How can a small protein grip a patch of exposed β-strands and a loop that is rich in arginines, a lysine and glutamates? This site on the acyl-coenzyme A thioesterase THEM4 asks an 88-residue minibinder to accommodate both signs of charge, along with a few nonpolar side chains. All structures and outcomes here are computed predictions, not laboratory measurements.

Target sequence: MNEMLMDLERQEEVNLHRNCFACGSNNGIGLGLKFYKKEGGTVFGNFYADPKYEGYSGVIHGGIIATLLDSVMTHCLLMENIPAFTGRLLIKYSAPIRTGRIVRLEARIVGESRRVFTLEGKAFVEGKKVASAKARYMRPGPHHIPLDSQSVIPV

Starting binder: MSLKLKKLAEKIYNAAKEIGVPPKIVDKGDEIDVIFYSPLKGKYKIFHINEDDSLEEIALIVAGQIDGLSDEEYEEKKKKFLEIALKQ

Predicted structure:
């Protein structure tokens, strides 16, 4: 009895992120992002700007760029074993990202207060910053059930 | 800084000071940075606030800068911050 229940919980935890459209290995339409931690707590990753992600011809869709930045910032918390929901995401687009380029992503935690985390993210193409983000993430409270908590996330 | 954001910054500073964690506030134009130094962690923490942020969410952030609070004490500090900020 107890082992079967623990196996089900383990399967749910293993599956909570595997189908993520940003980084999930099981998502056939996902972005396939992988992230790594640097000294000093910065998280980074690379994204190939495949033409299938374009918005206007030859330019990556702005929503994809937002996903890249949200994901690299979220991984700053996930690598510390802190699951959190995006509470606020502000993106600044400095230059278009052309298809066929490699986009470098970097993020770091800049503030924390119990369940609230402030993060900054940046996207670079050939060493030039092309987009940036400021975000606020919220760890679920003691009454949250992760599978049902999306109904309380502000949009 | 807009007048609305300036008033918010004043509310934050006065309420945070009254509960014992006065921040440094830096004008960034359409937002402010509310900055706390943590001697225990040897670093400072930056929170980006704009004029659309609620005082309730800001209270979460500011009260959380007080180290060592029980959950009950934290809720009391949040309420005190909010009462002070709303009176202004």
């Amino acid at each position: 009895m107890n082992e079967m229940l623990m196996d089900l919980e383990r399967q749910e935890e293993v599956n909570l992120h595997r189908n993520c459209f940003a980084c999930g290995s099981n998502n056939g339409i996902g972005l396939g992002l992988k992230f790594y931690k640097k000294e000093g707590g910065t998280v980074f990753g690379n994204f190939y700007a495949d033409p299938k992600y374009e918005g206007y011809s030859g330019v990556i869709h702005g929503g994809i760029i937002a996903t890249l930045l949200d994901s690299v910032m979220t991984h700053c918390l996930l690598m510390e074993n802190i699951p959190a929901f995006t509470g606020r995401l502000l993106i600044k687009y400095s230059a278009p990202i052309r298809t066929g380029r490699i986009v470098r992503l970097e993020a770091r935690i800049v503030g924390e207060s119990r369940r609230v985390f402030t993060l900054e993210g940046k996207a670079f193409v050939e060493g030039k910053k092309v987009a940036s983000a400021k975000a606020r993430y919220m760890r679920p409270g003691p009454h949250h059930i992760p599978l049902d908590s999306q109904s309380v996330i502000p949009v | 800084m807009s007048l609305k954001l300036k008033k918010l910054a004043e509310k934050i500073y006065n309420a945070a000071k009254e509960i014992g964690v006065p921040p440094k506030i830096v004008d960034k134009g359409d937002e402010i940075d509310v900055i706390f130094y943590s001697p225990l962690k040897g670093k400072y923490k930056i929170f980006h606030i704009n004029e659309d942020d609620s005082l309730e969410e800001i209270a979460l952030i500011v009260a959380g800068q007080i180290d060592g609070l029980s959950d009950e004490e934290y809720e009391e500090k949040k309420k005190k911050f909010l009462e002070i900020a709303l009176k202004q």

Below, residues numbered 88 or higher belong to the target, and lower numbers to the binder. Each mutant is compared with the parent sequence, the best design up to that point.

Problem: What do K45I and H48L do in the binder's third strand?

Solution: They are predicted to be very harmful, leaving no reliable pose. K45 only grazes the target, whereas H48 packs against T118 and K134 and hydrogen-bonds to E120. Leucine cannot make that bond, but either substitution could be responsible.

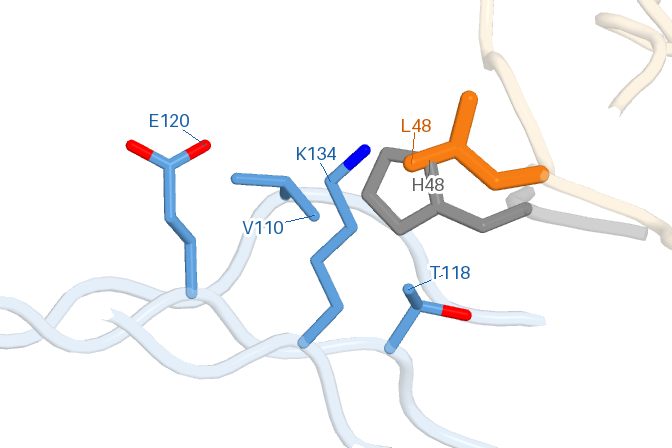
H48L near target V110, T118, E120 and K134, with the old side chain gray, the new one orange and the target's residues blue. The close-ups each come from a single predicted structure, whose polar contacts are dashed; the description keeps to bonds found in a majority of the models.

Problem: How does L60K, in the second helix, fare?

Solution: The predicted effect is strongly negative, with no dependable placement. L60 only brushes S113, V116 and M138, so lost contacts explain little. A charge may be unwelcome beside these largely nonpolar neighbors.

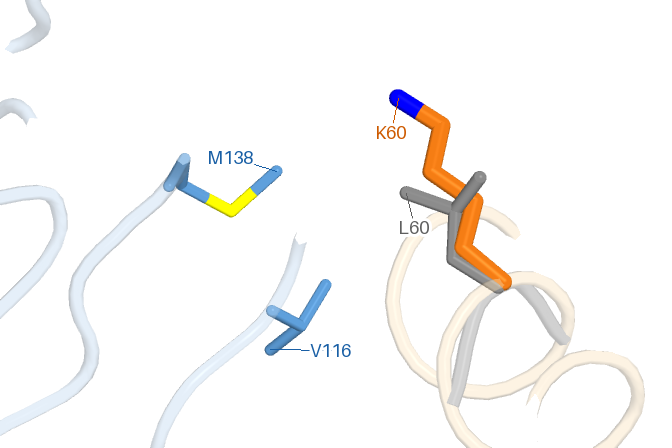
L60K, laid onto the parent's pose, near target V116 and M138.

Problem: What follows from D53W in a loop and Q65R in the second helix?

Solution: The pair is computed to be highly unfavorable, and docking becomes uncertain. D53 forms salt bridges with R88 and R136, which tryptophan cannot do. Q65 hydrogen-bonds to S113 and the E112 backbone, so its replacement may also contribute.

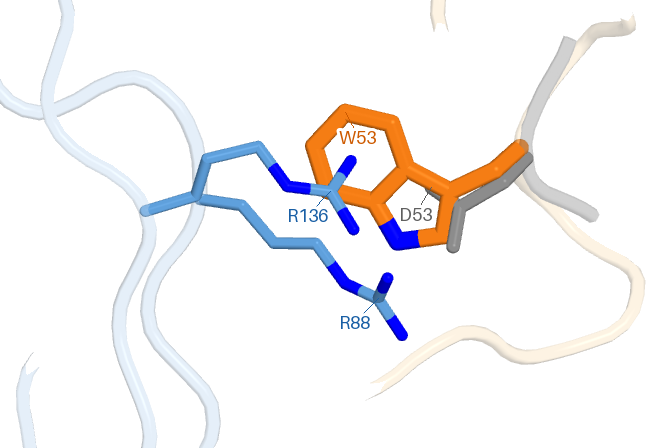
D53W, laid onto the parent's pose, near target R88 and R136.

Problem: What happens with I46T in the third strand and E57D in the second helix?

Solution: The modelled interaction gets much weaker, without a trustworthy pose. I46 packs on V110 and pairs with its backbone, while E57 lies against R136 in a salt bridge. Threonine offers less nonpolar surface and aspartate less reach, and either could matter.

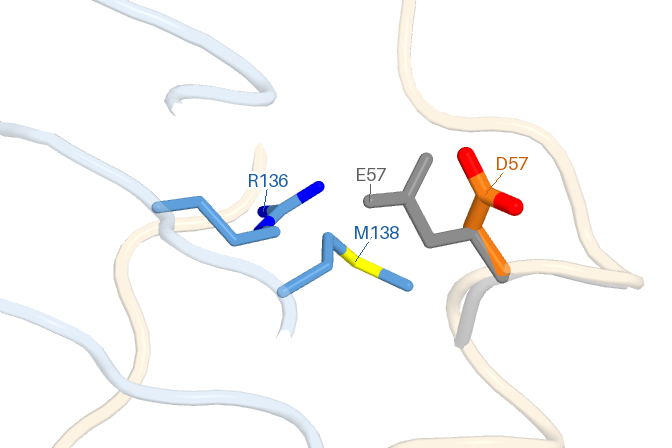
E57D, laid onto the parent's pose, near target R136 and M138.

Problem: How do the loop substitutions E31R and N50D compare with the parent?

Solution: They are far inferior by the score, and no convincing complex emerges. N50 scarcely meets R88, but E31 forms a salt bridge with K134. Reversing that charge is a plausible cause, though it is not tested alone.

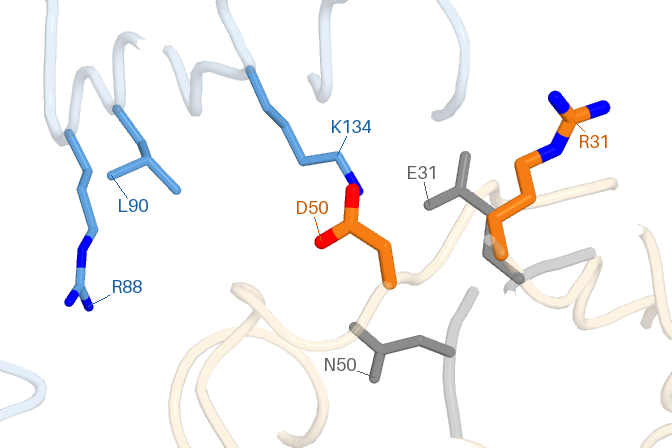
N50D and E31R near target R88, L90 and K134.

Problem: What about G64L and Y74W, in the second and third helices?

Solution: Together they are predicted to be very harmful, and the pose is unresolved. G64 sits at the edge of S113 and R114, and Y74 packs on R114. Both substitutions add bulk that may crowd this target loop.

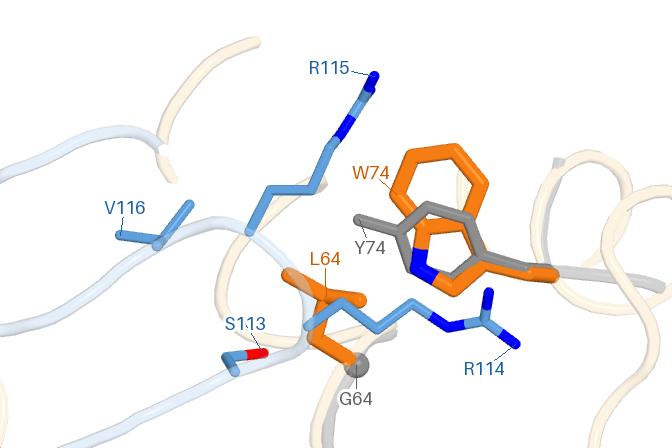
G64L and Y74W, laid onto the parent's pose, near target S113, R114, R115 and V116.

Problem: What does G64E do alone?

Solution: Its predicted effect is strongly negative, again without a credible pose. Glutamate might seem suited to nearby R114 and R115, but this result and the previous one suggest that position 64 has little room for a side chain.

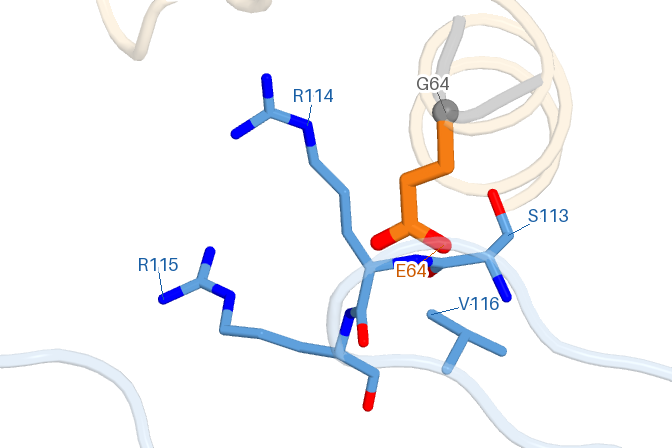
G64E, laid onto the parent's pose, near target S113, R114, R115 and V116.

Problem: How does H48Y, in the third strand, fare?

Solution: It is predicted to be helpful and becomes the parent sequence. Tyrosine keeps histidine's packing on T118 and K134, its hydrogen bond to E120 and its backbone-mediated bond to R136. It adds packing on V110 and E120 and a backbone-mediated bond to R88, although I46 stops packing on V110. The larger ring probably covers the sheet better while still offering a polar tip.

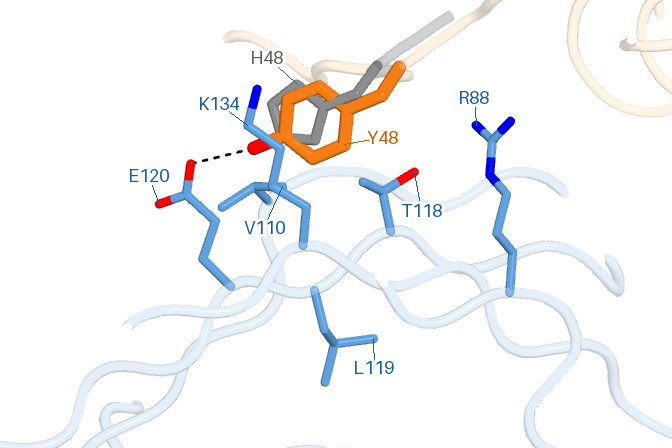
H48Y near target R88, V110, T118, L119, E120 and K134.

Problem: What results from combining Y48P with Y74V?

Solution: The modelled interaction gets much weaker, with no settled pose. The rings that rest on the target's sheet and on R114 both disappear. Proline also lacks a backbone NH and may distort the strand, but the effects cannot be separated.

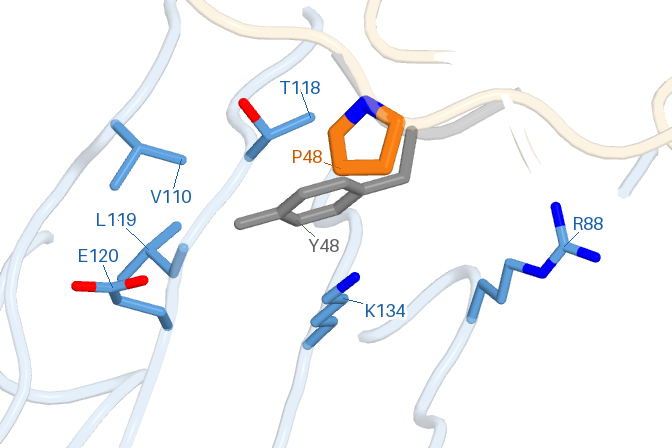
Y48P near target R88, V110, T118, L119, E120 and K134.

Problem: What does the loop substitution D53E change?

Solution: It is computed to be unfavorable. Glutamate still bridges R88 and R136, but Y48 loses its bond to R88 and E57 its packing on R136. The extra methylene may shift both arginines, suggesting that length matters as well as charge.

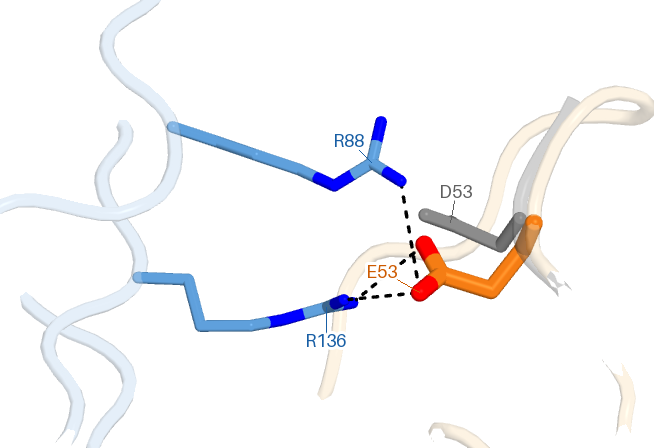
D53E near target R88 and R136.

Problem: What is the effect of D53F with E57N?

Solution: It is predicted to be strongly negative, and the binder cannot be placed reliably. Both acids that pair with R136 become neutral, and R88 loses its partner too. Those missing salt bridges are a likely explanation.

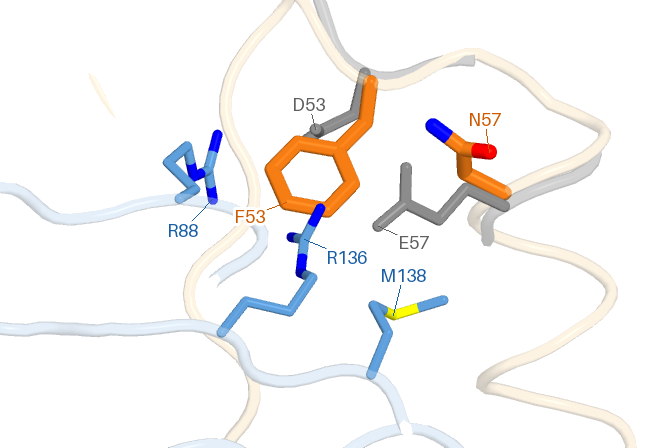
E57N and D53F, laid onto the parent's pose, near target R88, R136 and M138.

Problem: How do P23L in a loop and K45Q in the third strand fare?

Solution: The modelled interaction gets stronger, and both are carried forward. Position 23 makes no lasting target contact with either residue. Where K45 only skims the surface, Q45 packs on G111 and hydrogen-bonds to the E112 backbone, and F47 gains packing on V116. The amide seems to suit this strand edge, though P23L may contribute indirectly.

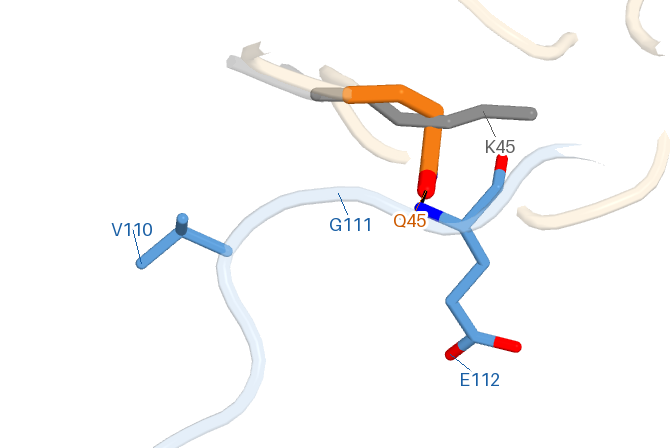
K45Q near target V110, G111 and E112.

Problem: What comes of N50R in a loop and Q65N in the second helix?

Solution: The pair is computed to be favorable and joins the parent sequence. R50 trades asparagine's hydrogen bond to R88, present in this parent, for packing against it despite their like charges. N65 gives up glutamine's bonds to E112 and S113, and I61 loses its bond to S113. Meanwhile D52 gains a salt bridge with R88, G64 pairs with the R114 backbone, and Y74 packs on R115. These gains may outweigh the losses, but neither substitution can be credited alone.

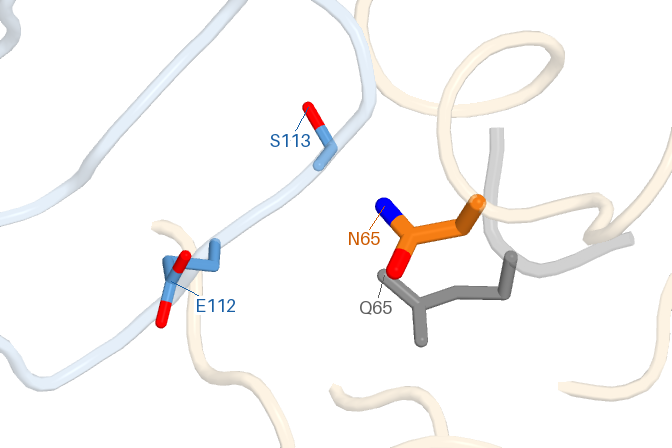
Q65N near target E112 and S113.

Problem: What do Y44F and Y48K do in the third strand?

Solution: They are predicted to be very harmful. Position 44 hardly meets V110 with either ring. K48 forms a salt bridge with E120 and still packs on T118 and K134, but loses tyrosine's packing on E120 and its bond to R88. Charge pairing may be a poor replacement for the ring, though Y44F could share the blame.

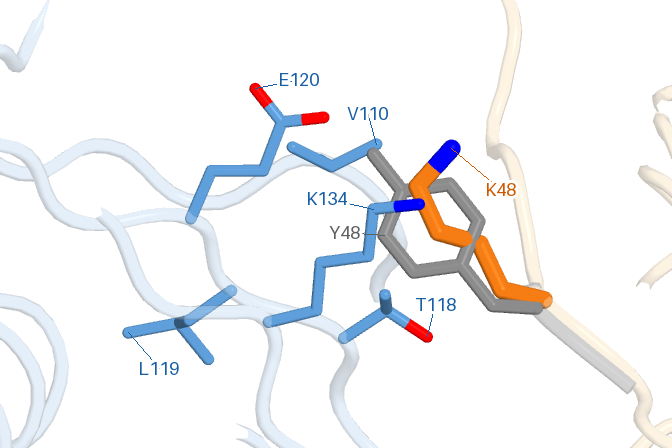
Y48K near target V110, T118, L119, E120 and K134.

Problem: How does I49W, in the same strand, fare?

Solution: It is computed to be highly unfavorable. Both residues only graze R136. F47 gains packing on T118, but Y48 loses its packing and hydrogen bond with E120, and E57 no longer packs on M138. The bulky indole probably displaces its neighbors.

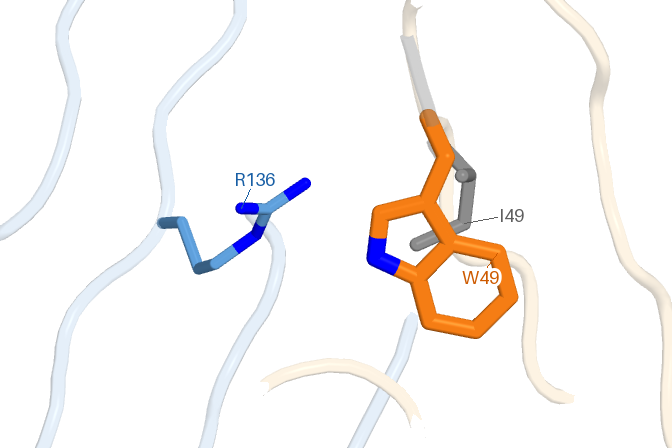
I49W near target R136.

The best design overall carries P23L, K45Q, H48Y, N50R and Q65N. It is predicted to be far superior to the start, with a confidently modelled interface.

Final binder: MSLKLKKLAEKIYNAAKEIGVPLKIVDKGDEIDVIFYSPLKGKYQIFYIREDDSLEEIALIVAGNIDGLSDEEYEEKKKKFLEIALKQ

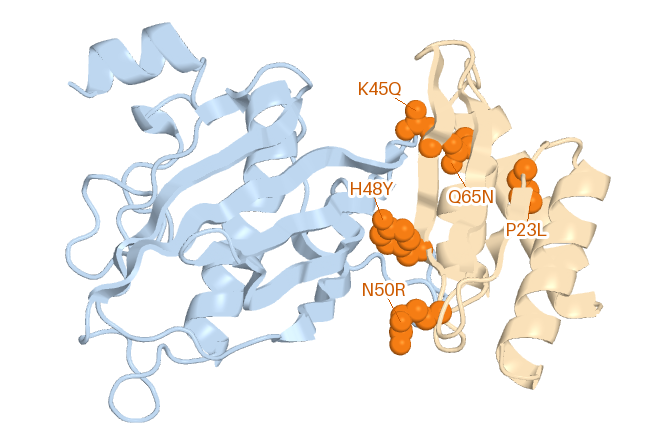
The whole final complex, with the target pale blue, the binder pale orange and side chains that differ from the start shown as orange spheres.

The predictions favor a binder strand that pairs with target V110 through I46, flanked by glutamine at 45 and phenylalanine at 47, with tyrosine at 48 covering T118 and K134 and bonding to E120. Around it, they favor acids facing the target's bases: E31 for K134, D52 and D53 for R88, D53 and E57 for R136, and D71 for R114. K41 pairs with E112. At the target's loop, the favored design keeps glycine at 64 and tyrosine at 74 against R114 and R115.

The predictions argue against lengthening D53, placing lysine at 60, or adding bulk at 49 or 64. Removing the acids at 31, 53 or 57, or the ring at 48, also looks risky, although that evidence comes only from paired substitutions.